# A minibinder against the hydrogenase 3 maturation endopeptidase HyCI

The target was HyCI from Euryarchaeota, an endopeptidase involved in hydrogenase maturation, and the chain used may be one domain of it. Every structure and outcome here came from computational prediction, and binding was never measured.

Target sequence: MVDMVLGIGNTLNGDDGVGCYVARHLEKTGWISLDCGTVPENFTGIVRRERPDLLVLVDAADMHLPPGEYRIIPGNLIEEVGTGTHALPLSHLIDFLAPVAGEILFIGIQPGSLGTGDPLSGKVKRSGDEVIRIIGERRLDSIRVLETGKDMD

Starting binder (89 residues): NEKKEKKEFLKNLLTNAIEKLLDFEKNLKSIENPKENLEDLEENIDFILEYAKKEEEKLDDDDDEEDVDVDYFTHSKKKTVSSIYKKLQ

Predicted starting complex, target first:
């Protein structure tokens, strides 16, 4: 059984690169991790061929939380979060990929610094490292689910 | 709005698919197992075209913005694939 991670983001814009960071640094048997940059739509052919039971998308997301916080973003909230400088909303990508994957999870990581040329901030990098560990250990149920009233208020 | 975002998503999906096919043609001599890899690429593009056609049929097309012309991309794919097969002969 092969599961997949798509890391999404723009590494030229500080913490917006955290999804790419996660994908590049996840090295674990049973996972195919792909650094998609800003064009995850270019990787749909690989997802369709692999037909993963679990597809995990990782991206920076403005959830109105402190930098470094991370959540599973449920489908009904995907259009409510800001995904930084990405050209395309992830909801359309998820709709396109739904028939070719068993379960799709979206992990958003709250960015702090988005400046052109900025490195990942220390806090967001540490959160990326935590997410890598959680994915590799298959403990995704330990990640809190984003809630409108508790988190985005 | 959501319709504008969906049209942009479809256009980008189709444009990127055709660009991959054109890059394949441009780099054909350096591609290992080009017939097998072309068949894989064709299958993925056809999947994208099928999805885009279904989604475009759901969209109201009386907007002033240019609609996604899925047929244009279908013809572009067929033309480029035909060109690649001629080069592989």
């Amino acid at each position: 059984m092969v599961d997949m991670v798509l890391g999404i983001g723009n590494t030229l814009n500080g913490d917006d690169g955290v999804g790419c960071y996660v994908a590049r640094h996840l090295e674990k048997t049973g996972w195919i991790s792909l650094d998609c940059g800003t064009v995850p739509e270019n990787f749909t052919g690989i997802v369709r061929r692999e037909r993963p039971d679990l597809l995990v998308l990782v991206d920076a997301a403005d959830m109105h939380l402190p930098p470094g916080e991370y959540r599973i973003i449920p489908g009904n909230l995907i259009e409510e979060v800001g995904t930084g400088t990405h050209a395309l909303p992830l909801s359309h990508l998820i709709d396109f990929l739904a028939p070719v994957a068993g379960e799709i999870l979206f992990i958003g990581i709250q960015p702090g610094s988005l400046g052109t040329g900025d490195p990942l901030s220390g806090k967001v990098k540490r959160s990326g490292d935590e997410v890598i560990r959680i994915i590799g250990e298959r403990r995704l149920d330990s990640i809190r689910v984003l809630e409108t009233g508790k988190d985005m208020d | 709005n959501e319709k504008k975002e969906k049209k942009e998503f479809l256009k980008n999906l189709l444009t990127n698919a055709i660009e991959k096919l054109l890059d394949f043609e441009k780099n054909l001599k350096s591609i290992e197992n080009p017939k097998e890899n072309l068949e894989d690429l064709e299958e993925n593009i056809d999947f994208i075209l099928e999805y885009a056609k279904k989604e475009e049929e759901k969209l109201d097309d009386d907007d002033d913005e240019e609609d996604v012309d899925v047929d244009y991309f279908t013809h572009s794919k067929k033309k480029t694939v035909s060109s690649i097969y001629k080069k592989l002969q």

The site on the target was largely helical. It combined a hydrophobic patch (L93, F96, P99, V100 and the loop residues L88 and P89) with a mostly polar surround (E41, N42, T44, G45, R48, E79, H92 and D95). The binder lay against it with helices 1 and 2. Each candidate was made from the best design so far, the incumbent, and compared with it.

## Helix 2 and the N42 edge

With K20S and N44Q in the binder, predicted binding went down. K20 on helix 1 had rested against target N42 and hydrogen-bonded to its backbone, while N44 on helix 2 had grazed target T44, G45 and R48. One side chain became much shorter and the other longer, but the candidate could not be placed reliably, so neither could be singled out.

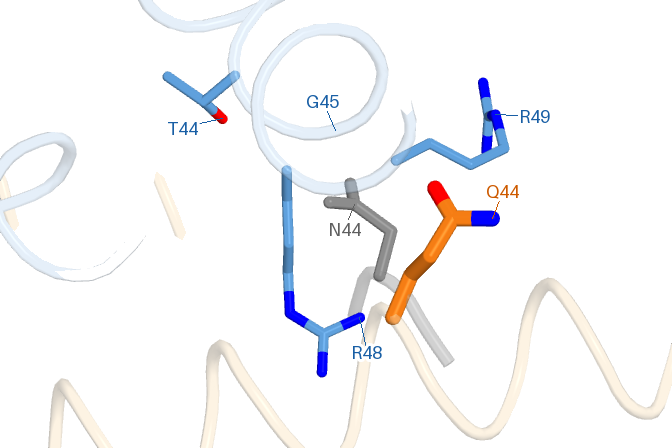
Binder N44Q by target T44, G45, R48 and R49, with the old side chain gray, the new one orange and target residues blue. Only one of the repeated predictions is pictured each time, with dashes for its possible hydrogen bonds; the discussion ignores those that don't recur across predictions.

The D40F variant was set against the incumbent, and its predicted binding was about the same. D40 on helix 2 had made no lasting contact, whereas the phenylalanine lay against target R49. An aromatic ring can pair well with arginine, but this peripheral contact apparently added little, and D40 stayed.

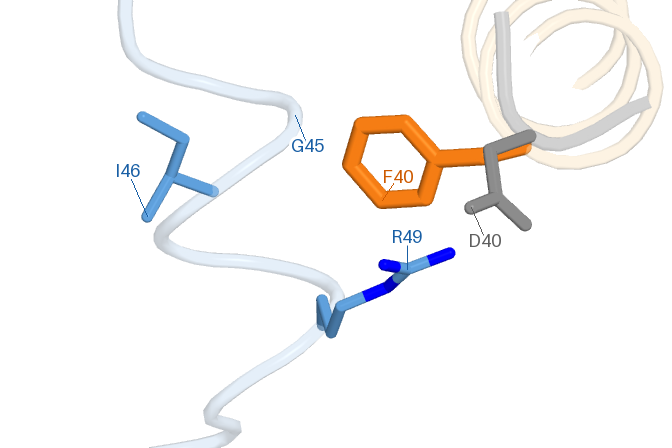
Binder D40F near target G45, I46 and R49.

Against the incumbent, D40S with Y51H was predicted to be weaker. Y51 on helix 2 had packed against target F96 and hydrogen-bonded to target D95, and the candidate had no dependable pose. Since position 40 had made no stable contact, the smaller, more polar ring at 51 was the likelier cause, though it was not tested alone.

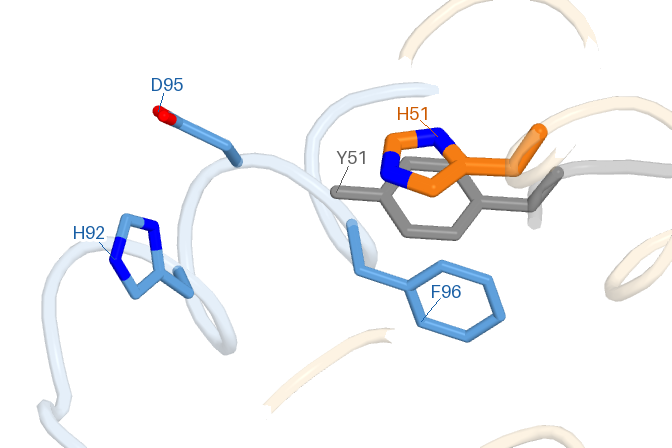
Binder Y51H beside target H92, D95 and F96.

## Helix 1 along E41, L88 and H92

N12I with N16S was predicted to stabilize the complex greatly. N12 had only brushed target E41, whereas isoleucine packed against both E41 and target L88. N16 had leaned on target N42 and hydrogen-bonded to it; serine kept a hydrogen bond to N42 and added one to the E41 backbone. Elsewhere, binder E43 lost its salt bridge with target R48.

A branched hydrophobic side chain suits a leucine neighbor, and the short serine may have let the helix sit closer, though the two effects were not separated. This candidate became the incumbent.

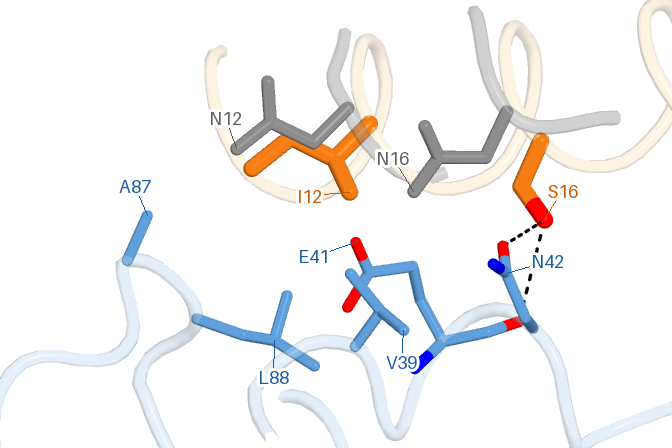
Binder N12I and N16S by target V39, E41, N42, A87 and L88.

When I12H was made in this binder, predicted binding dropped. Histidine still reached target L88 but gave up the packing on target E41, and binder S16 lost its hydrogen bond to the E41 backbone. A flat, polar ring seemed to fill this space less well than isoleucine, which was retained.

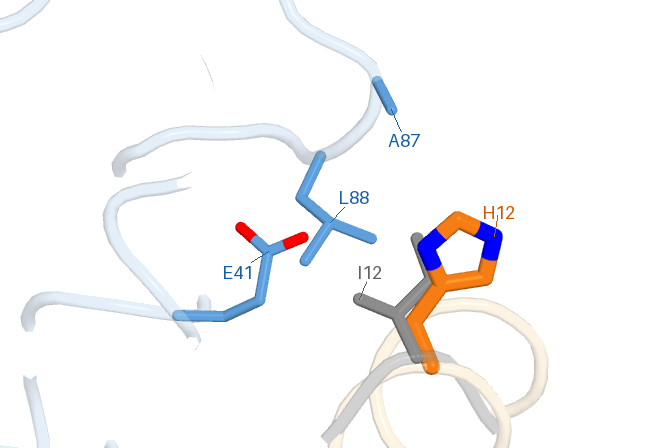
Binder I12H next to target E41, A87 and L88.

Set against the incumbent, the variant with K6R and E43M was indistinguishable in predicted binding. K6 on helix 1 had packed against target H92, but arginine found no lasting partner. On helix 2, E43 had only skimmed target R48, while methionine lay across target T44, G45, R48, F96 and V100. The binder also adopted a different pose, so this was more than a local exchange. Gains and losses may have cancelled, and neither mutation was kept.

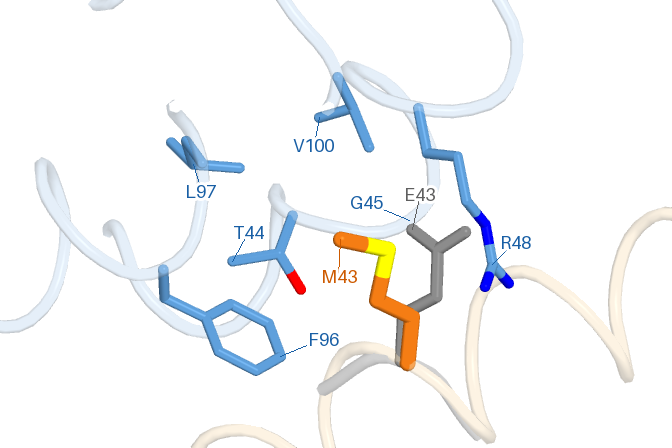
Binder E43M by target T44, G45, R48, F96, L97 and V100, with the old binder laid onto the new pose.

E5H with F9Y came out weaker than the incumbent in the prediction. Binder E5 had lightly touched target P89 and H92, and histidine settled on target L88 instead. F9 had sat among target L88, H92, L93 and F96; tyrosine kept all of these except F96 and picked up target E41. Binder E8 gained packing on L88 and binder L13 on E41, but S16 lost its bond to the E41 backbone. The added hydroxyl may have shifted the ring away from F96, although E5H could also have contributed.

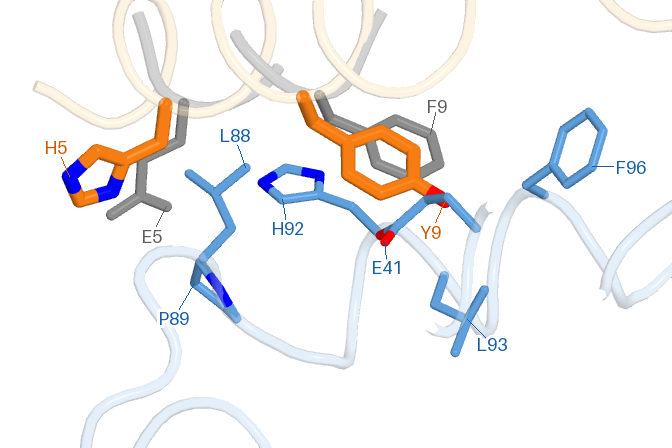
Binder F9Y and E5H among target E41, L88, P89, H92, L93 and F96.

The modelled effect of K6R with E43D was to destabilize the complex. This time R6 kept the packing on target H92 and added a salt bridge to target D95, while D43 turned a faint contact with target R48 into a salt bridge. Binder S16, however, lost its hydrogen bond to the target E41 backbone. Exposed charge pairs often yield little because water competes for both partners, and these apparently did not make up for the disturbance along helix 1.

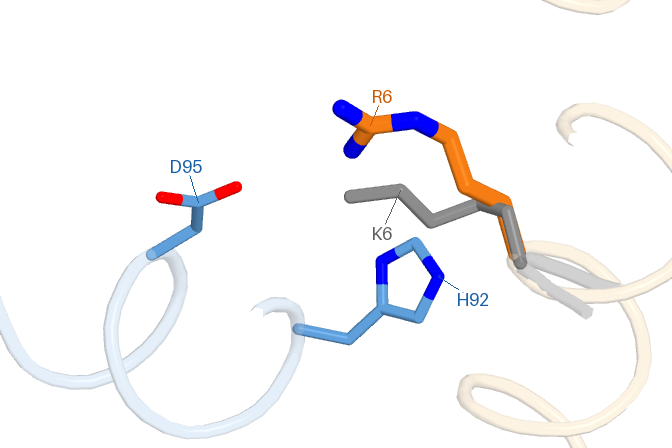
Binder K6R beside target H92 and D95.

With F9Y and I12N together, predicted binding fell sharply. Binder F9 had packed on target L88, H92, L93 and F96, and I12 on target E41 and L88. The candidate could not be positioned with confidence. Both mutations brought polar groups to neighboring hydrophobic contacts, a plausible explanation given the earlier candidates with Y9 or H12.

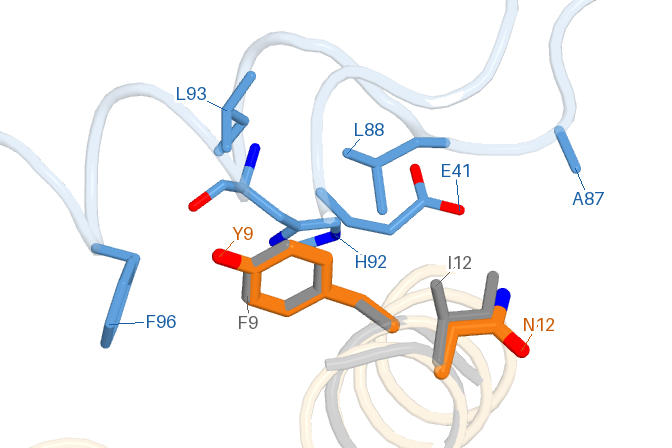
Binder F9Y and I12N by target E41, A87, L88, H92, L93 and F96, with the variant laid onto the earlier design's pose.

The variant carrying K6Y and L13A was predicted to bind far less well than the incumbent. Binder K6 had rested on target H92 and L13 on target F96, and no reliable pose emerged. Alanine would leave a gap beside F96, while tyrosine would put a rigid ring in place of a flexible, charged chain. Either could have been responsible.

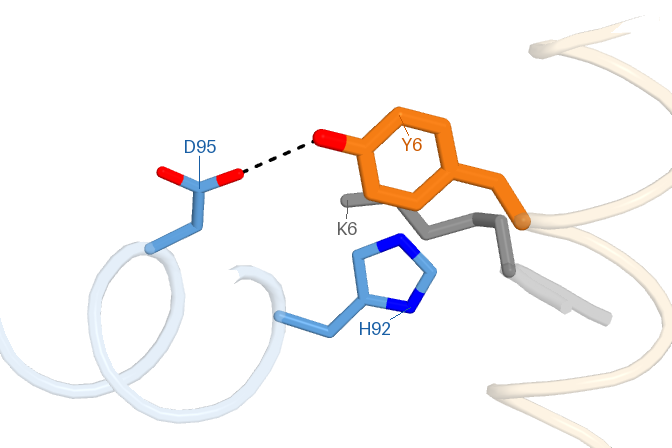
Binder K6Y near target H92 and D95.

## The rim at E79, T44 and N42

Compared with the incumbent, E2R with N44H was predicted to be stronger. E2, at the start of helix 1, had been close to the like charge of target E79, and arginine replaced that with a salt bridge. On helix 2, N44 had only grazed target T44, G45 and R48. Histidine packed against them and hydrogen-bonded to T44 and the G45 backbone.

Glycine has no side chain, so it leaves room for a compact ring to approach the backbone. Both mutations made chemical sense, but their shares of the gain were unknown. Both were carried forward in the new incumbent.

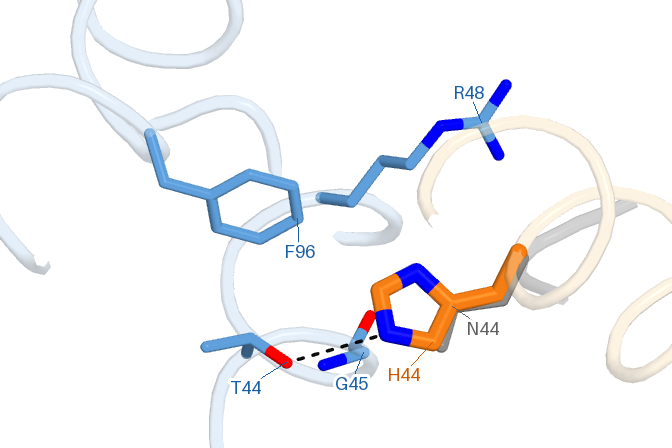
Binder N44H against target T44, G45, R48 and F96.

R2V with I48Y was predicted to destabilize the complex severely. Binder R2 had paired with target E79, binder I48 had packed on target F96, and the candidate had no trustworthy pose. Valine cannot form the salt bridge, and tyrosine may have been too bulky for the space beside F96.

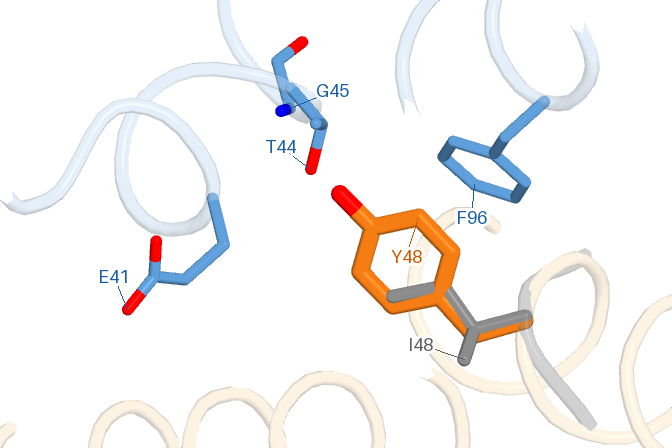
Binder I48Y by target E41, T44, G45 and F96, with the variant laid onto the earlier design's pose.

When K20Q was introduced, predicted binding went up. Lysine had packed against target N42 and hydrogen-bonded to its backbone, whereas glutamine hardly reached it. Farther along helix 1, binder E5 gained packing on target P89 and H92 and a hydrogen bond to H92. The local contacts did not explain the gain, but releasing this end may have let the helix settle better at the other. The lysine's hydrogen bond was evidently dispensable, which also made it a doubtful explanation for the K20S and N44Q result. Q20 joined the incumbent.

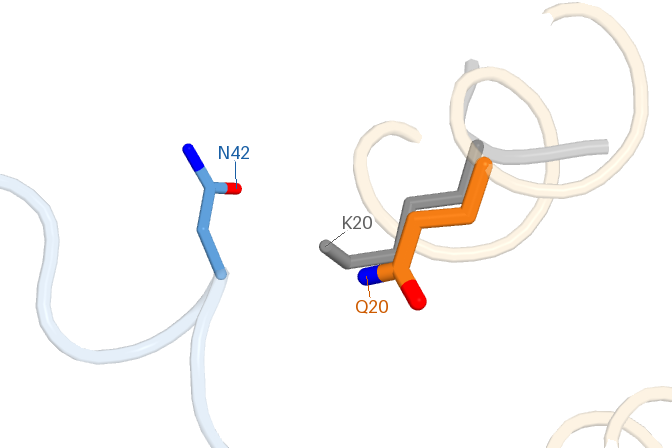
Binder K20Q beside target N42.

## In and around the F96 patch

Set against the incumbent, the variant with F9M and E55D was far inferior in predicted binding. Binder F9 now packed on target E41, L88, H92, L93 and F96, and methionine lost E41 and L93. Binder L13 gained packing on target T44, but binder E5 and E8 lost theirs on target L88, as did K6 on target H92. Position 55 on helix 2 made no stable contact with either side chain. That pointed to F9M, whose thin, flexible chain probably could not seat helix 1 as the ring had.

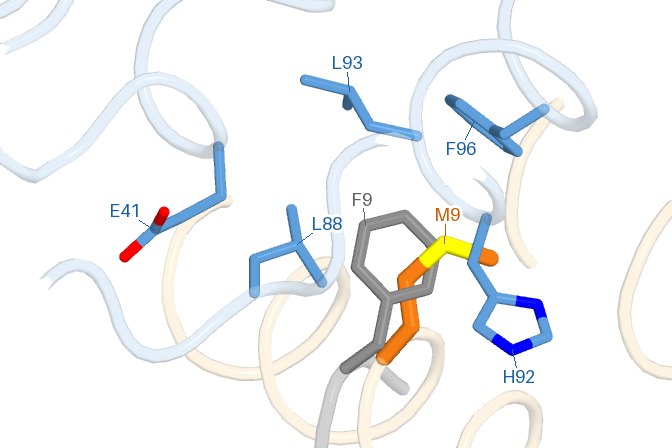
Binder F9M among target E41, L88, H92, L93 and F96.

T15N and the incumbent were roughly equivalent in predicted binding. Neither threonine nor asparagine at this helix 1 position held a contact with the target, so exchanging these small polar residues presumably mattered little. T15 stayed.

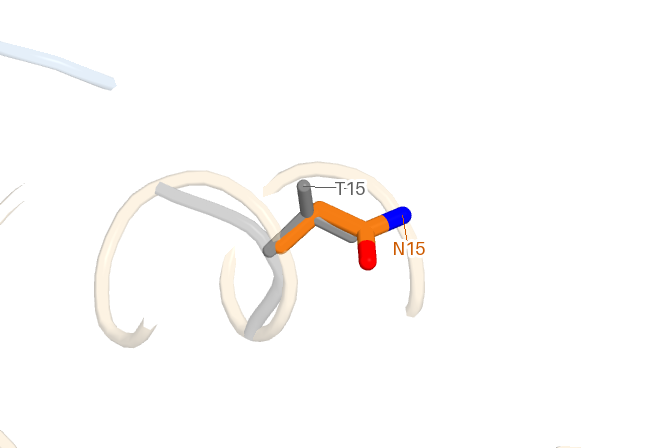
Binder T15N, with no target residue close enough to be drawn.

The modelled outcome of D40F with F47Y was a much less stable complex. Binder D40 had no lasting partner, while F47 on helix 2 had packed against target R48, F96 and V100. The candidate gave no dependable pose. D40F alone had been neutral in the starting design, so F47Y was the likelier cause, perhaps because its hydroxyl was crowded or buried without a partner.

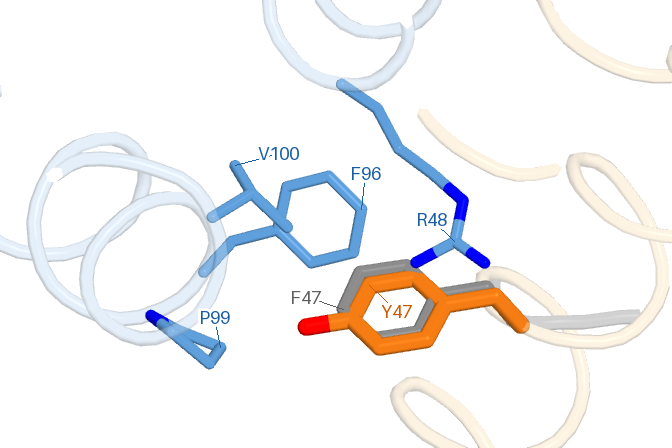
Binder F47Y by target R48, F96, P99 and V100, with the variant laid onto the earlier design's pose.

With H44Y and Y51W, predicted binding dropped steeply. Binder H44 had packed and hydrogen-bonded at target T44 and G45, also touching R48, and binder Y51 had rested on target F96. The candidate could not be placed reliably. Both rings grew, which may have crowded helix 2, and tyrosine lacks the ring nitrogens with which histidine forms hydrogen bonds. Neither mutation was tested alone.

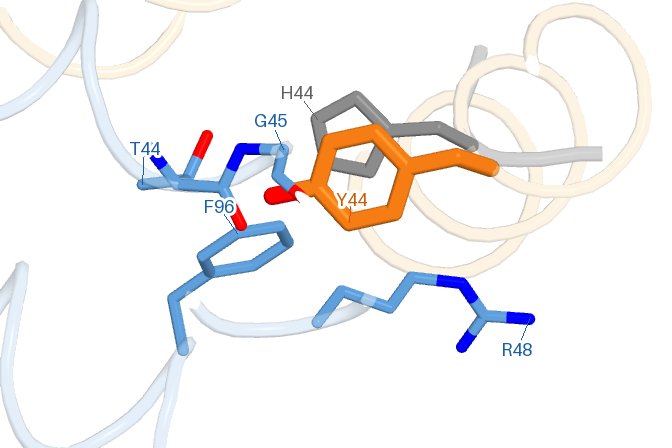
Binder H44Y by target T44, G45, R48 and F96, with the variant laid onto the earlier design's pose.

## The whole interface

The best design carried E2R, N12I, N16S, K20Q and N44H. It was predicted to bind far better than the starting binder, and its interface was modelled with confidence.

Final binder: NRKKEKKEFLKILLTSAIEQLLDFEKNLKSIENPKENLEDLEEHIDFILEYAKKEEEKLDDDDDEEDVDVDYFTHSKKKTVSSIYKKLQ

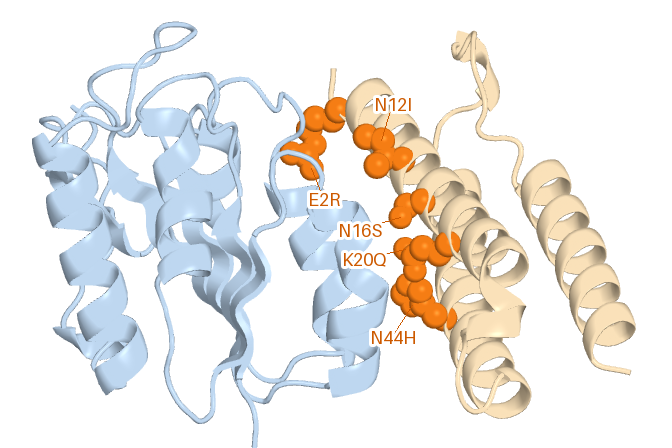
The final complex, with the target pale blue, the binder pale orange and the side chains that differ from the start as orange spheres.

The predictions favored a closely fitted hydrophobic core, with binder F9, L13, I48, F47 and Y51 gathered around target F96 and F9 also reaching target L88, H92 and L93. Along helix 1, they favored a branched hydrophobic residue at 12 against target E41, a small hydrogen-bonding residue at 16 by target N42, and glutamine over lysine at 20. Binder E5, K6 and E8 lined target L88, P89 and H92. At the rim, the preferred pairing was a positive charge at binder position 2 facing target E79 and a compact, hydrogen-bonding ring at 44 over target T44 and G45.

The predictions argued against polar residues at binder position 12 and against resizing the core side chains or adding hydroxyls to its phenylalanines, although most of that evidence came from paired mutations. Extra contacts at binder positions 40 and 43, or a salt bridge from position 6 to target D95, brought no predicted gain in the candidates that made them.